Nanobody design against a Bacillota peptidase A2 domain-containing protein

Target, a peptidase A2 domain-containing protein from Bacillota: MKIRLENGLPIVSLRIEYRDKKIELDNVLIDTGSSNTIIDADLAGDVGIEIDPIKGKAKRMYGVGGESELCYEQPVSRLKIDSKILEEFRLQLGITRETYGFDAILGSDYFISQKSIIDYKTYSIK

Starting nanobody (both chains numbered sequentially): EVQLVESGGGLVQAGGSLRLSCVASGITLGNKRMAWYRQPPGNERDWVATIRGDKTRYADSVKGRFTVSRDNAKNTLYLQMNSLEPEDTATYYCWDISHFIWGQGTLVTVSS

A model of the two together, with the target as the first chain:
Amino acid sequence: MKIRLENGLPIVSLRIEYRDKKIELDNVLIDTGSSNTIIDADLAGDVGIEIDPIKGKAKRMYGVGGESELCYEQPVSRLKIDSKILEEFRLQLGITRETYGFDAILGSDYFISQKSIIDYKTYSIK
Amino acid sequence: EVQLVESGGGLVQAGGSLRLSCVASGITLGNKRMAWYRQPPGNERDWVATIRGDKTRYADSVKGRFTVSRDNAKNTLYLQMNSLEPEDTATYYCWDISHFIWGQGTLVTVSS
């Protein structure tokens, strides 16, 4: 992934694939200060990730700027982010575009699980 | 204060049709994502259909039989249910992810 700085924030573009569908997300915040990854629920729905009221639960998230929002957290199997397949991932779904203007926020859970390197010298994630 | 109120449930024979309504107050539906879920007796709540803008999606079990729509002038979400089967017997709920709000539900009973 290539990092862009937008108002001092690290932003990436990435592709989400789930089952037979894929979409491109152009406004994704890299946030190692967040323990959890959240995708805008409308965009997640476009690839067929629906809220699962049985396996998931509502959670309150505190985001950029200190405001909170409600999100839904659920397990998602075989979620693909660019070239990385997440076999089982607890994904948060919320209203990040309406609240913060981001399509998604990649949190520490993603980077730890994928053993990623966030490289500000080359502006890339490996 | 955001409220969702479902109506239109009732007893119907197999092969019949019903149209469910979900009237929203305290929010404007507009193009927001709305969904229908159902809870069969003694079972867990399952996804039925989603609408966002002009896009609709359906669970495989209802595809071709159910149609979700909305009327923004009435701030109302609809679920048209055709070719009903006994397995469609459930309490039907509408849902707004933006406010994590469920309605109280409307019971649909399909007799054989």

All structures and outcomes here were computed by scoring the interfaces of predicted complexes, and none was measured.

1. R33Y, in the binder's CDR1, gave a better predicted binder than the starting design and became the parent. The arginine had rested against target A41 and D42 and formed a salt bridge with D42. Tyrosine kept the packing, while binder K55 took up a salt bridge to D42. This suggested that position 33 did not need a charge when another residue could pair with the acid.

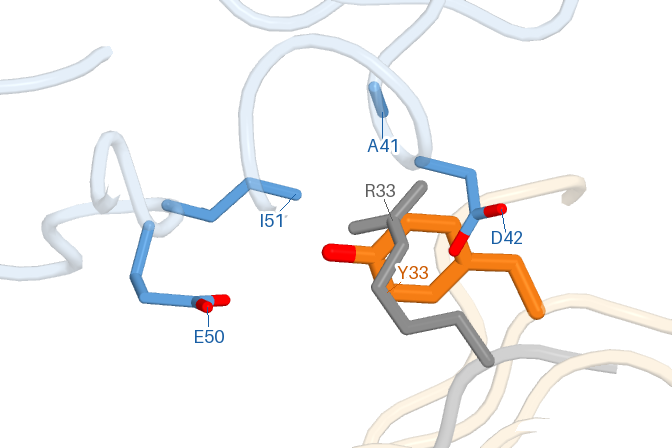
R33Y beside target A41, D42, E50 and I51, with the old side chain in gray, the new one in orange and target residues in blue. The close-ups each come from a single predicted structure, whose polar contacts are dashed; the text follows the consensus of the predictions, so the two can differ.

2. R52H, in CDR2, scored far above the parent and was carried forward. Arginine had formed salt bridges with target D40 and E98. Histidine instead hydrogen-bonded to target D42 and E98 and lay against D42, I95 and E98, while binder K55 lost its bridge to D42. A compact ring combining polar bonds with packing probably fitted this site better than a long charged chain.

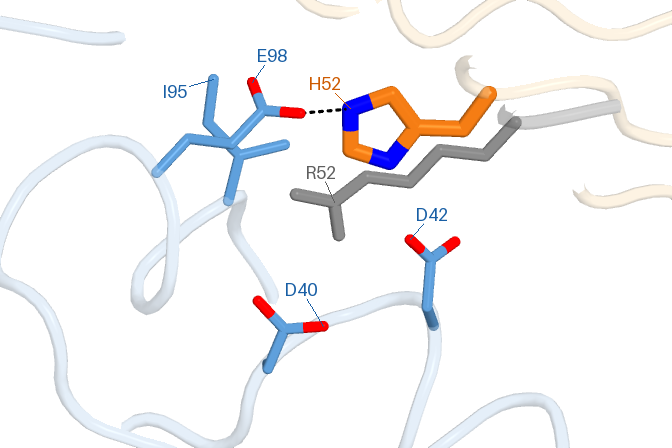
R52H with target D40, D42, I95 and E98.

3. With R57N in CDR2, the design was predicted to bind far worse, and the parent stayed. Arginine had paired with target D42 and E50 and leaned on G45, whereas the shorter, neutral asparagine only grazed E50. The binder shifted, gaining CDR1 contacts with target D42 and G45 but losing framework contacts with target I51, P53 and I54. The arginine appeared to help hold the binder in position.

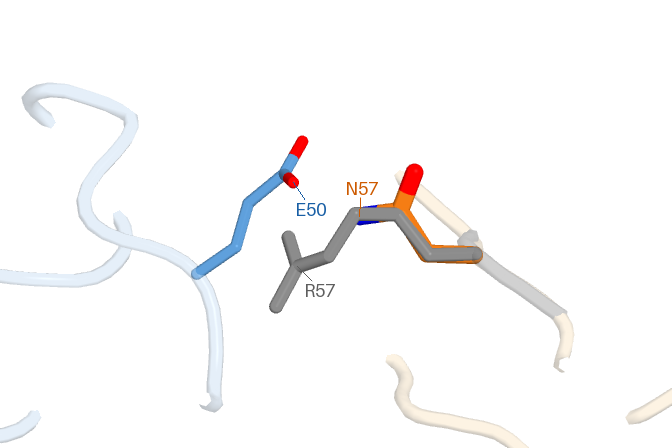
R57N near target E50, with the old binder laid onto the new pose.

4. I97N, in CDR3, scored about level with the parent and was not kept. Isoleucine's contact with target I51 gave way to packing on A41 and hydrogen bonds to D42 and the A41 backbone. The pose moved: binder K32 gained a salt bridge with target E98, binder Y33 traded target A41 and I51 for D42 and G45, and binder Y37 lost its bond to the target I51 backbone. The gains and losses seemed to cancel.

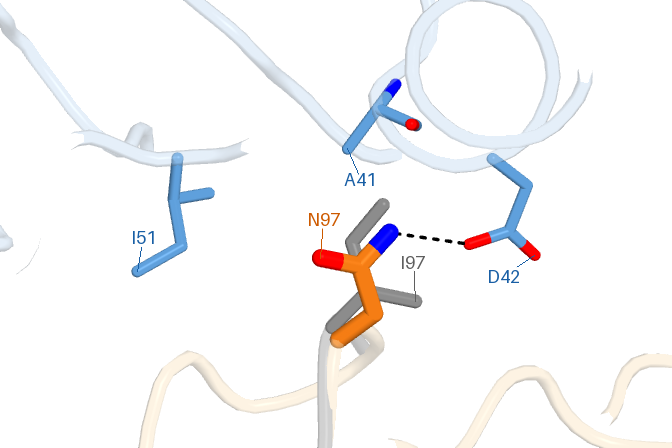
I97N with target A41, D42 and I51, the old binder superimposed on the new pose.

5. H52R in CDR2, together with I97F and F100D in CDR3, left predicted binding about the same, so the parent stood. Arginine replaced histidine's hydrogen bonds with salt bridges to target D40, D42 and E98. F97 reached beyond target I51 to A41, Y72, G94 and I95, and D100 kept the old contacts with target A58 and Y72. Both new CDR3 residues also made backbone hydrogen bonds with Y72. Since round 2 had favored histidine, the CDR3 mutations may have offset a cost at position 52.

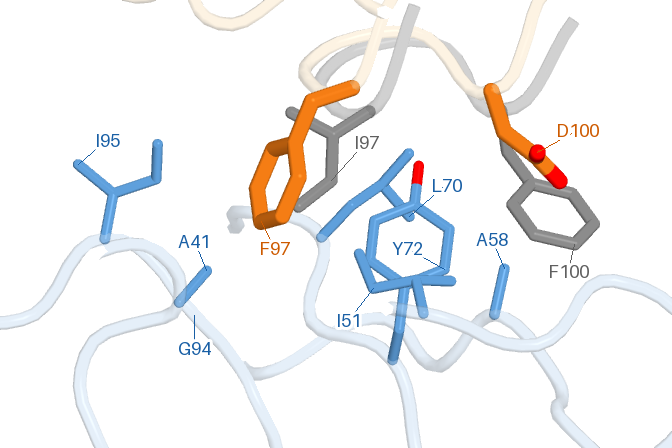
I97F and F100D among target A41, I51, A58, L70, Y72, G94 and I95.

6. I97V made a far poorer predicted binder and was dropped. Valine still touched target I51, as isoleucine had. Elsewhere, binder R45 lost target I54, and binder H52 lost its packing on target I95 and its hydrogen bond to E98. The smaller side chain may have altered how the binder settled, but its own contacts did not explain so large a fall.

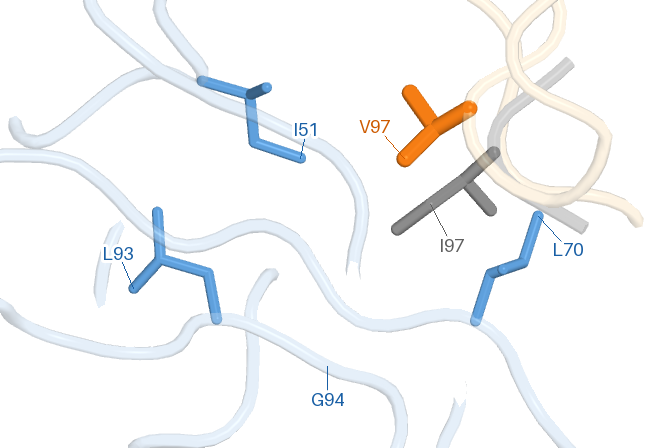
I97V with target I51, L70, L93 and G94.

7. H52E and K55R in CDR2, with S98V in CDR3, left the design far less likely to bind, by the model, and were discarded. No reliable pose emerged, so the new contacts could not be read. In the parent, binder H52 had bonded to target D42 and E98, binder K55 had paired with target D46 while lying near the like-charged R97, and binder S98 had only brushed target L70. Repulsion between the new glutamate and the target's acids was a plausible cause, though no mutation was tested alone.

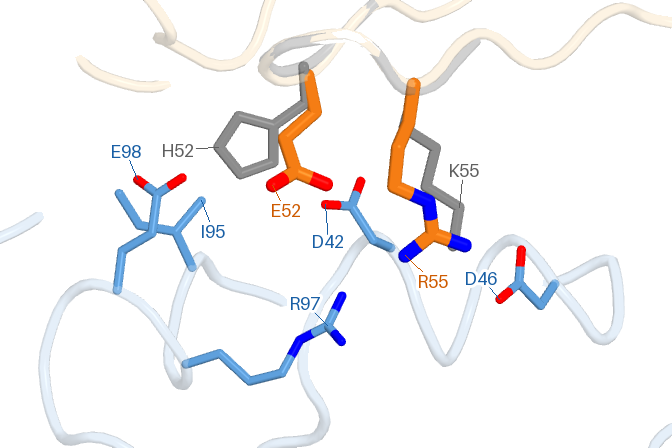
H52E and K55R laid onto the parent's pose, with target D42, D46, I95, R97 and E98.

8. Y33F, in CDR1, scored far below the parent, and tyrosine was retained. Y33 had sat against target A41, I51 and I95, but the phenylalanine variant could not be placed with confidence. Only the hydroxyl had been removed, which hinted that its polarity mattered beside this acidic surface. The parent showed no hydrogen bond from it to the target, however, so the contacts left the result unexplained.

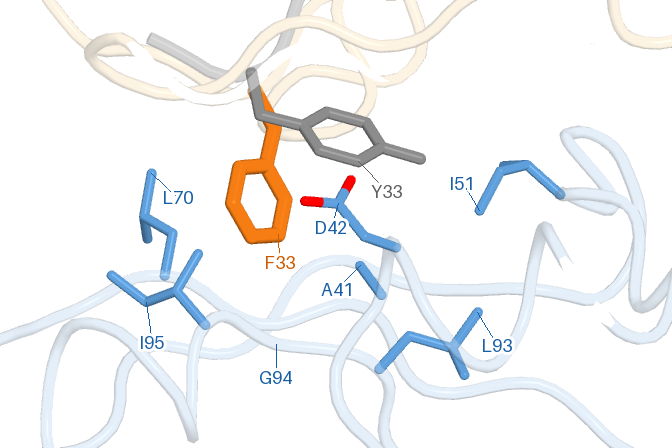
Y33F with target A41, D42, I51, L70, L93, G94 and I95.

9. L29I in CDR1, with I97F and F100A in CDR3, was predicted to bind better, and all three entered the parent. Position 29 had no stable contact with the target before or after. Where isoleucine had met only target I51, F97 spread across I51, L70, Y72, G94 and I95 and made a backbone hydrogen bond with Y72. A100 kept target Y72 but gave up A58, and binder H52 stopped packing against target E98. Fuller coverage of the hydrophobic patch may have helped, but this round could not apportion the credit.

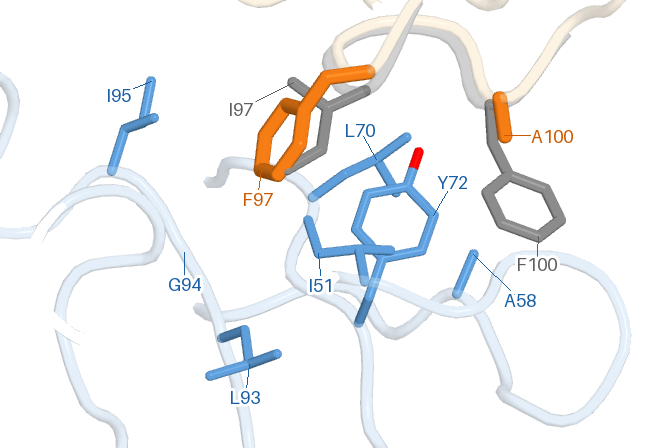
I97F and F100A with target I51, A58, L70, Y72, L93, G94 and I95.

10. H52Y, in CDR2, scored below the new parent and was set aside. Tyrosine preserved the packing on target D42 and I95 and the hydrogen bond to E98, but lacked histidine's hydrogen bond to D42. Binder K55 gained a salt bridge to that acid. Histidine's small ring, with its two nitrogens, seemed better shaped to link the acids.

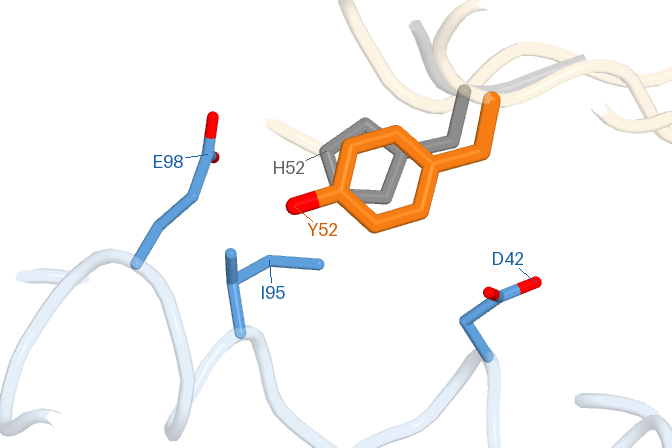
H52Y beside target D42, I95 and E98.

11. Combining Y33R in CDR1 with F97L and A100V in CDR3 produced a far poorer predicted binder, leaving the parent unchanged. R33 kept target A41 and exchanged I51 for salt bridges with D42 and E50. L97 held only target I51, and V100 touched target A58 and L70 instead of Y72. Among other changes, binder E44 lost its salt bridge with target K55, and binder H52 lost target I95. The new charge pairs apparently did not repay the losses, though no single mutation could be blamed.

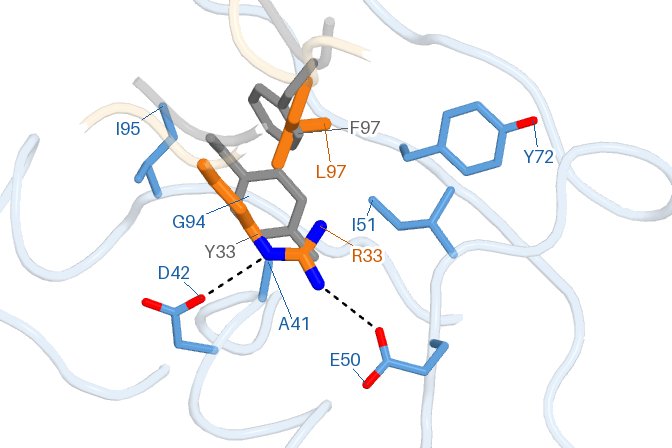
F97L and Y33R with target A41, D42, E50, I51, Y72, G94 and I95.

12. R57K in CDR2, with D96N and S98N in CDR3, was predicted to bind worse and was not adopted. Lysine stayed against target G45 but paired with D46 in place of D42 and E50. The CDR3 positions remained marginal: residue 96 skimmed target Y72 as before, and residue 98 skimmed target L70 and now I95. The clearest change in contacts was thus at position 57, although this round alone did not isolate it.

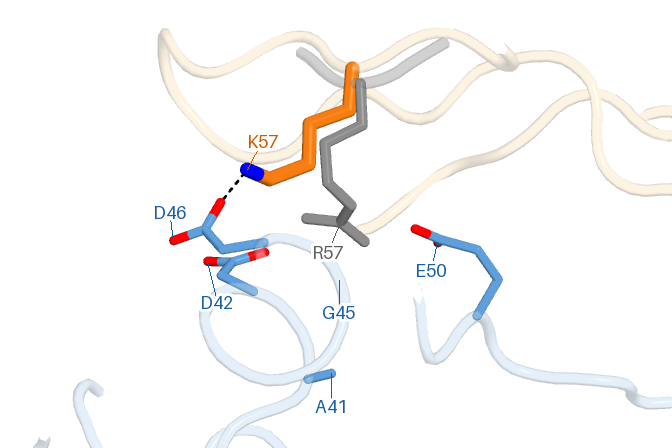
R57K with target A41, D42, G45, D46 and E50.

13. K55H, in the binder's CDR2, made little difference to the prediction, and lysine stayed. Histidine still rested on target D42, without lysine's bond to its backbone, and turned the salt bridge with target D46 into a hydrogen bond. Binder H52 lost touch with target I95. A polar partner for D46 seemed sufficient here, even without a full charge.

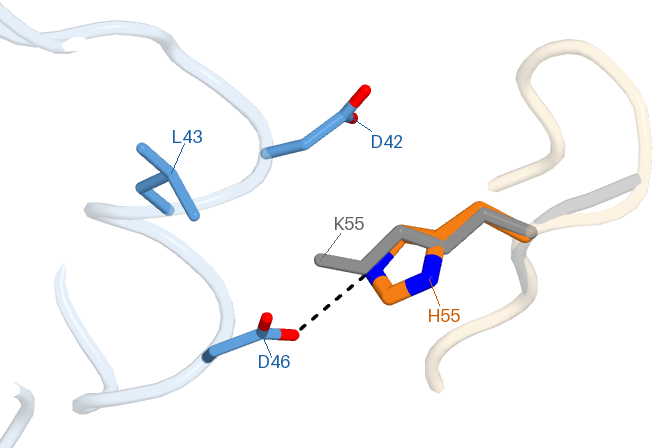
Binder K55H beside target D42, L43 and D46.

14. R57K on its own scored below the parent and was not kept. Lysine again gave up arginine's salt bridges with target D42 and E50, pairing with D46 and lying against G45 and D46. This mutation was therefore enough to give a setback like that of round 12. Charge alone did not suffice, probably because arginine's broad guanidinium group could span acids that lysine's amine could not.

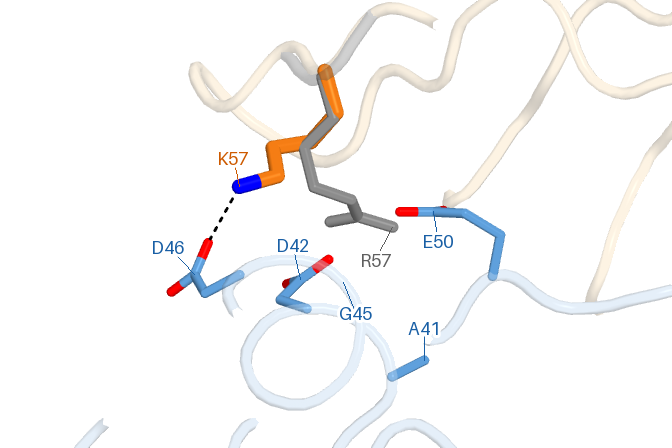
The single mutation R57K among target A41, D42, G45, D46 and E50.

15. With T50P in CDR2, the design was about as likely to bind as the parent, by the model, and threonine remained. Its hydrogen bond to target E50 was reduced to a glancing contact from proline. That bond appeared dispensable, perhaps because binder W47 and R57 also engaged E50.

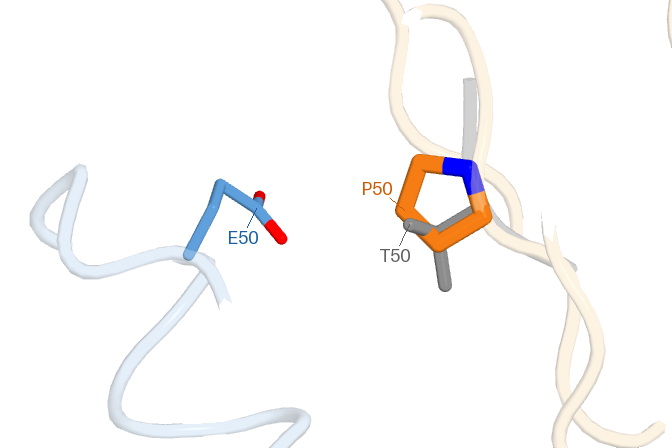
T50P next to target E50.

16. S98T, in CDR3, scored on a par with the parent and was not carried forward. Serine and threonine alike scarcely reached target L70, and binder F97 lost its own contact with L70 at no evident cost. This edge of the interface seemed to contribute little.

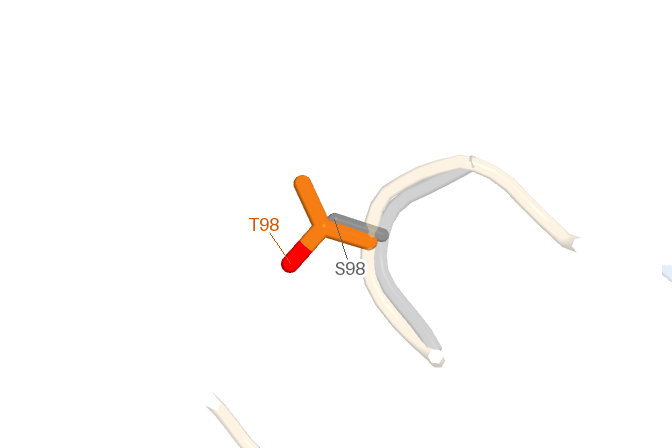
S98T, with no target residue near enough to be drawn.

17. F97L, in CDR3, was predicted to bind about as well as the parent, which kept phenylalanine. Leucine packed against target I51 and Y72 but lost L70, G94, I95 and the backbone hydrogen bond with Y72. The ring's wider reach thus appeared unnecessary, a caution against crediting it for round 9. Nor did F97L alone reproduce the fall in round 11.

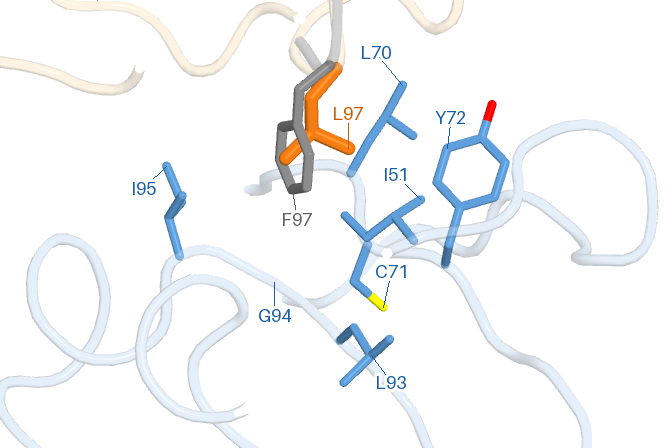
F97L with target I51, L70, C71, Y72, L93, G94 and I95.

18. R57V, in CDR2, scored far below the parent and was discarded. Valine hardly reached target E50, and arginine's salt bridges with D42 and E50 and its packing on G45 were gone. Together with asparagine and lysine, this suggested that the site needed both length and positive charge, best supplied by arginine.

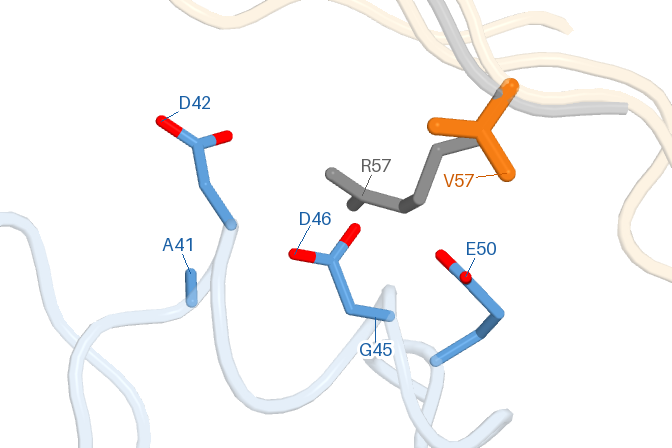
R57V with target A41, D42, G45, D46 and E50.

The best design was the parent from round 9, carrying L29I, R33Y, R52H, I97F and F100A. It was a far better predicted binder than the starting nanobody, and its interface was modelled with confidence.

Final sequence: EVQLVESGGGLVQAGGSLRLSCVASGITIGNKYMAWYRQPPGNERDWVATIHGDKTRYADSVKGRFTVSRDNAKNTLYLQMNSLEPEDTATYYCWDFSHAIWGQGTLVTVSS

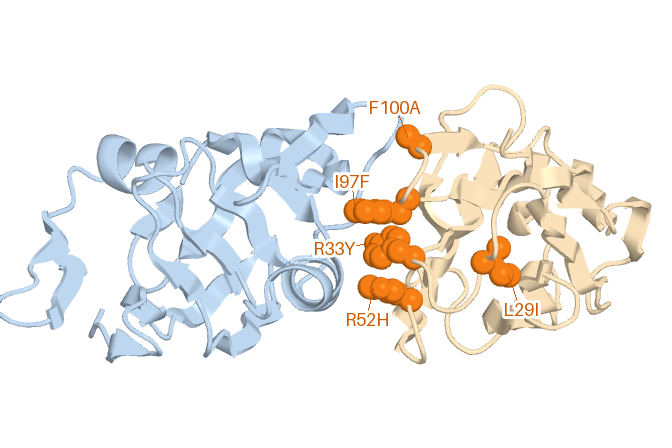
The final complex, with the target in pale blue, the binder in pale orange and side chains that differ from the start as orange spheres.

The predictions favored a binder that met the target's acidic residues with particular side-chain shapes. They preferred arginine at binder position 57, spanning target D42 and E50, and histidine at 52, linking target D42 and E98 while resting on I95. At binder position 33 they preferred tyrosine, against target A41 and I51. Either lysine or histidine served at binder position 55 as a partner for target D46.

On the hydrophobic patch around target I51 and Y72, phenylalanine or leucine suited binder position 97, while asparagine matched isoleucine in a shifted pose. Binder Y37, R45, W95 and W102 covered target I51, P53 and I54 between them, but were never mutated, so their importance remained untested. Binder positions 50 and 98 tolerated the single mutations tried, and position 100 did not need a ring. The predictions argued against lysine and especially short neutral residues at 57, arginine or tyrosine at 52, arginine or phenylalanine at 33, and valine at 97. An acid at 52 was also suspect, though it was tried only alongside other mutations.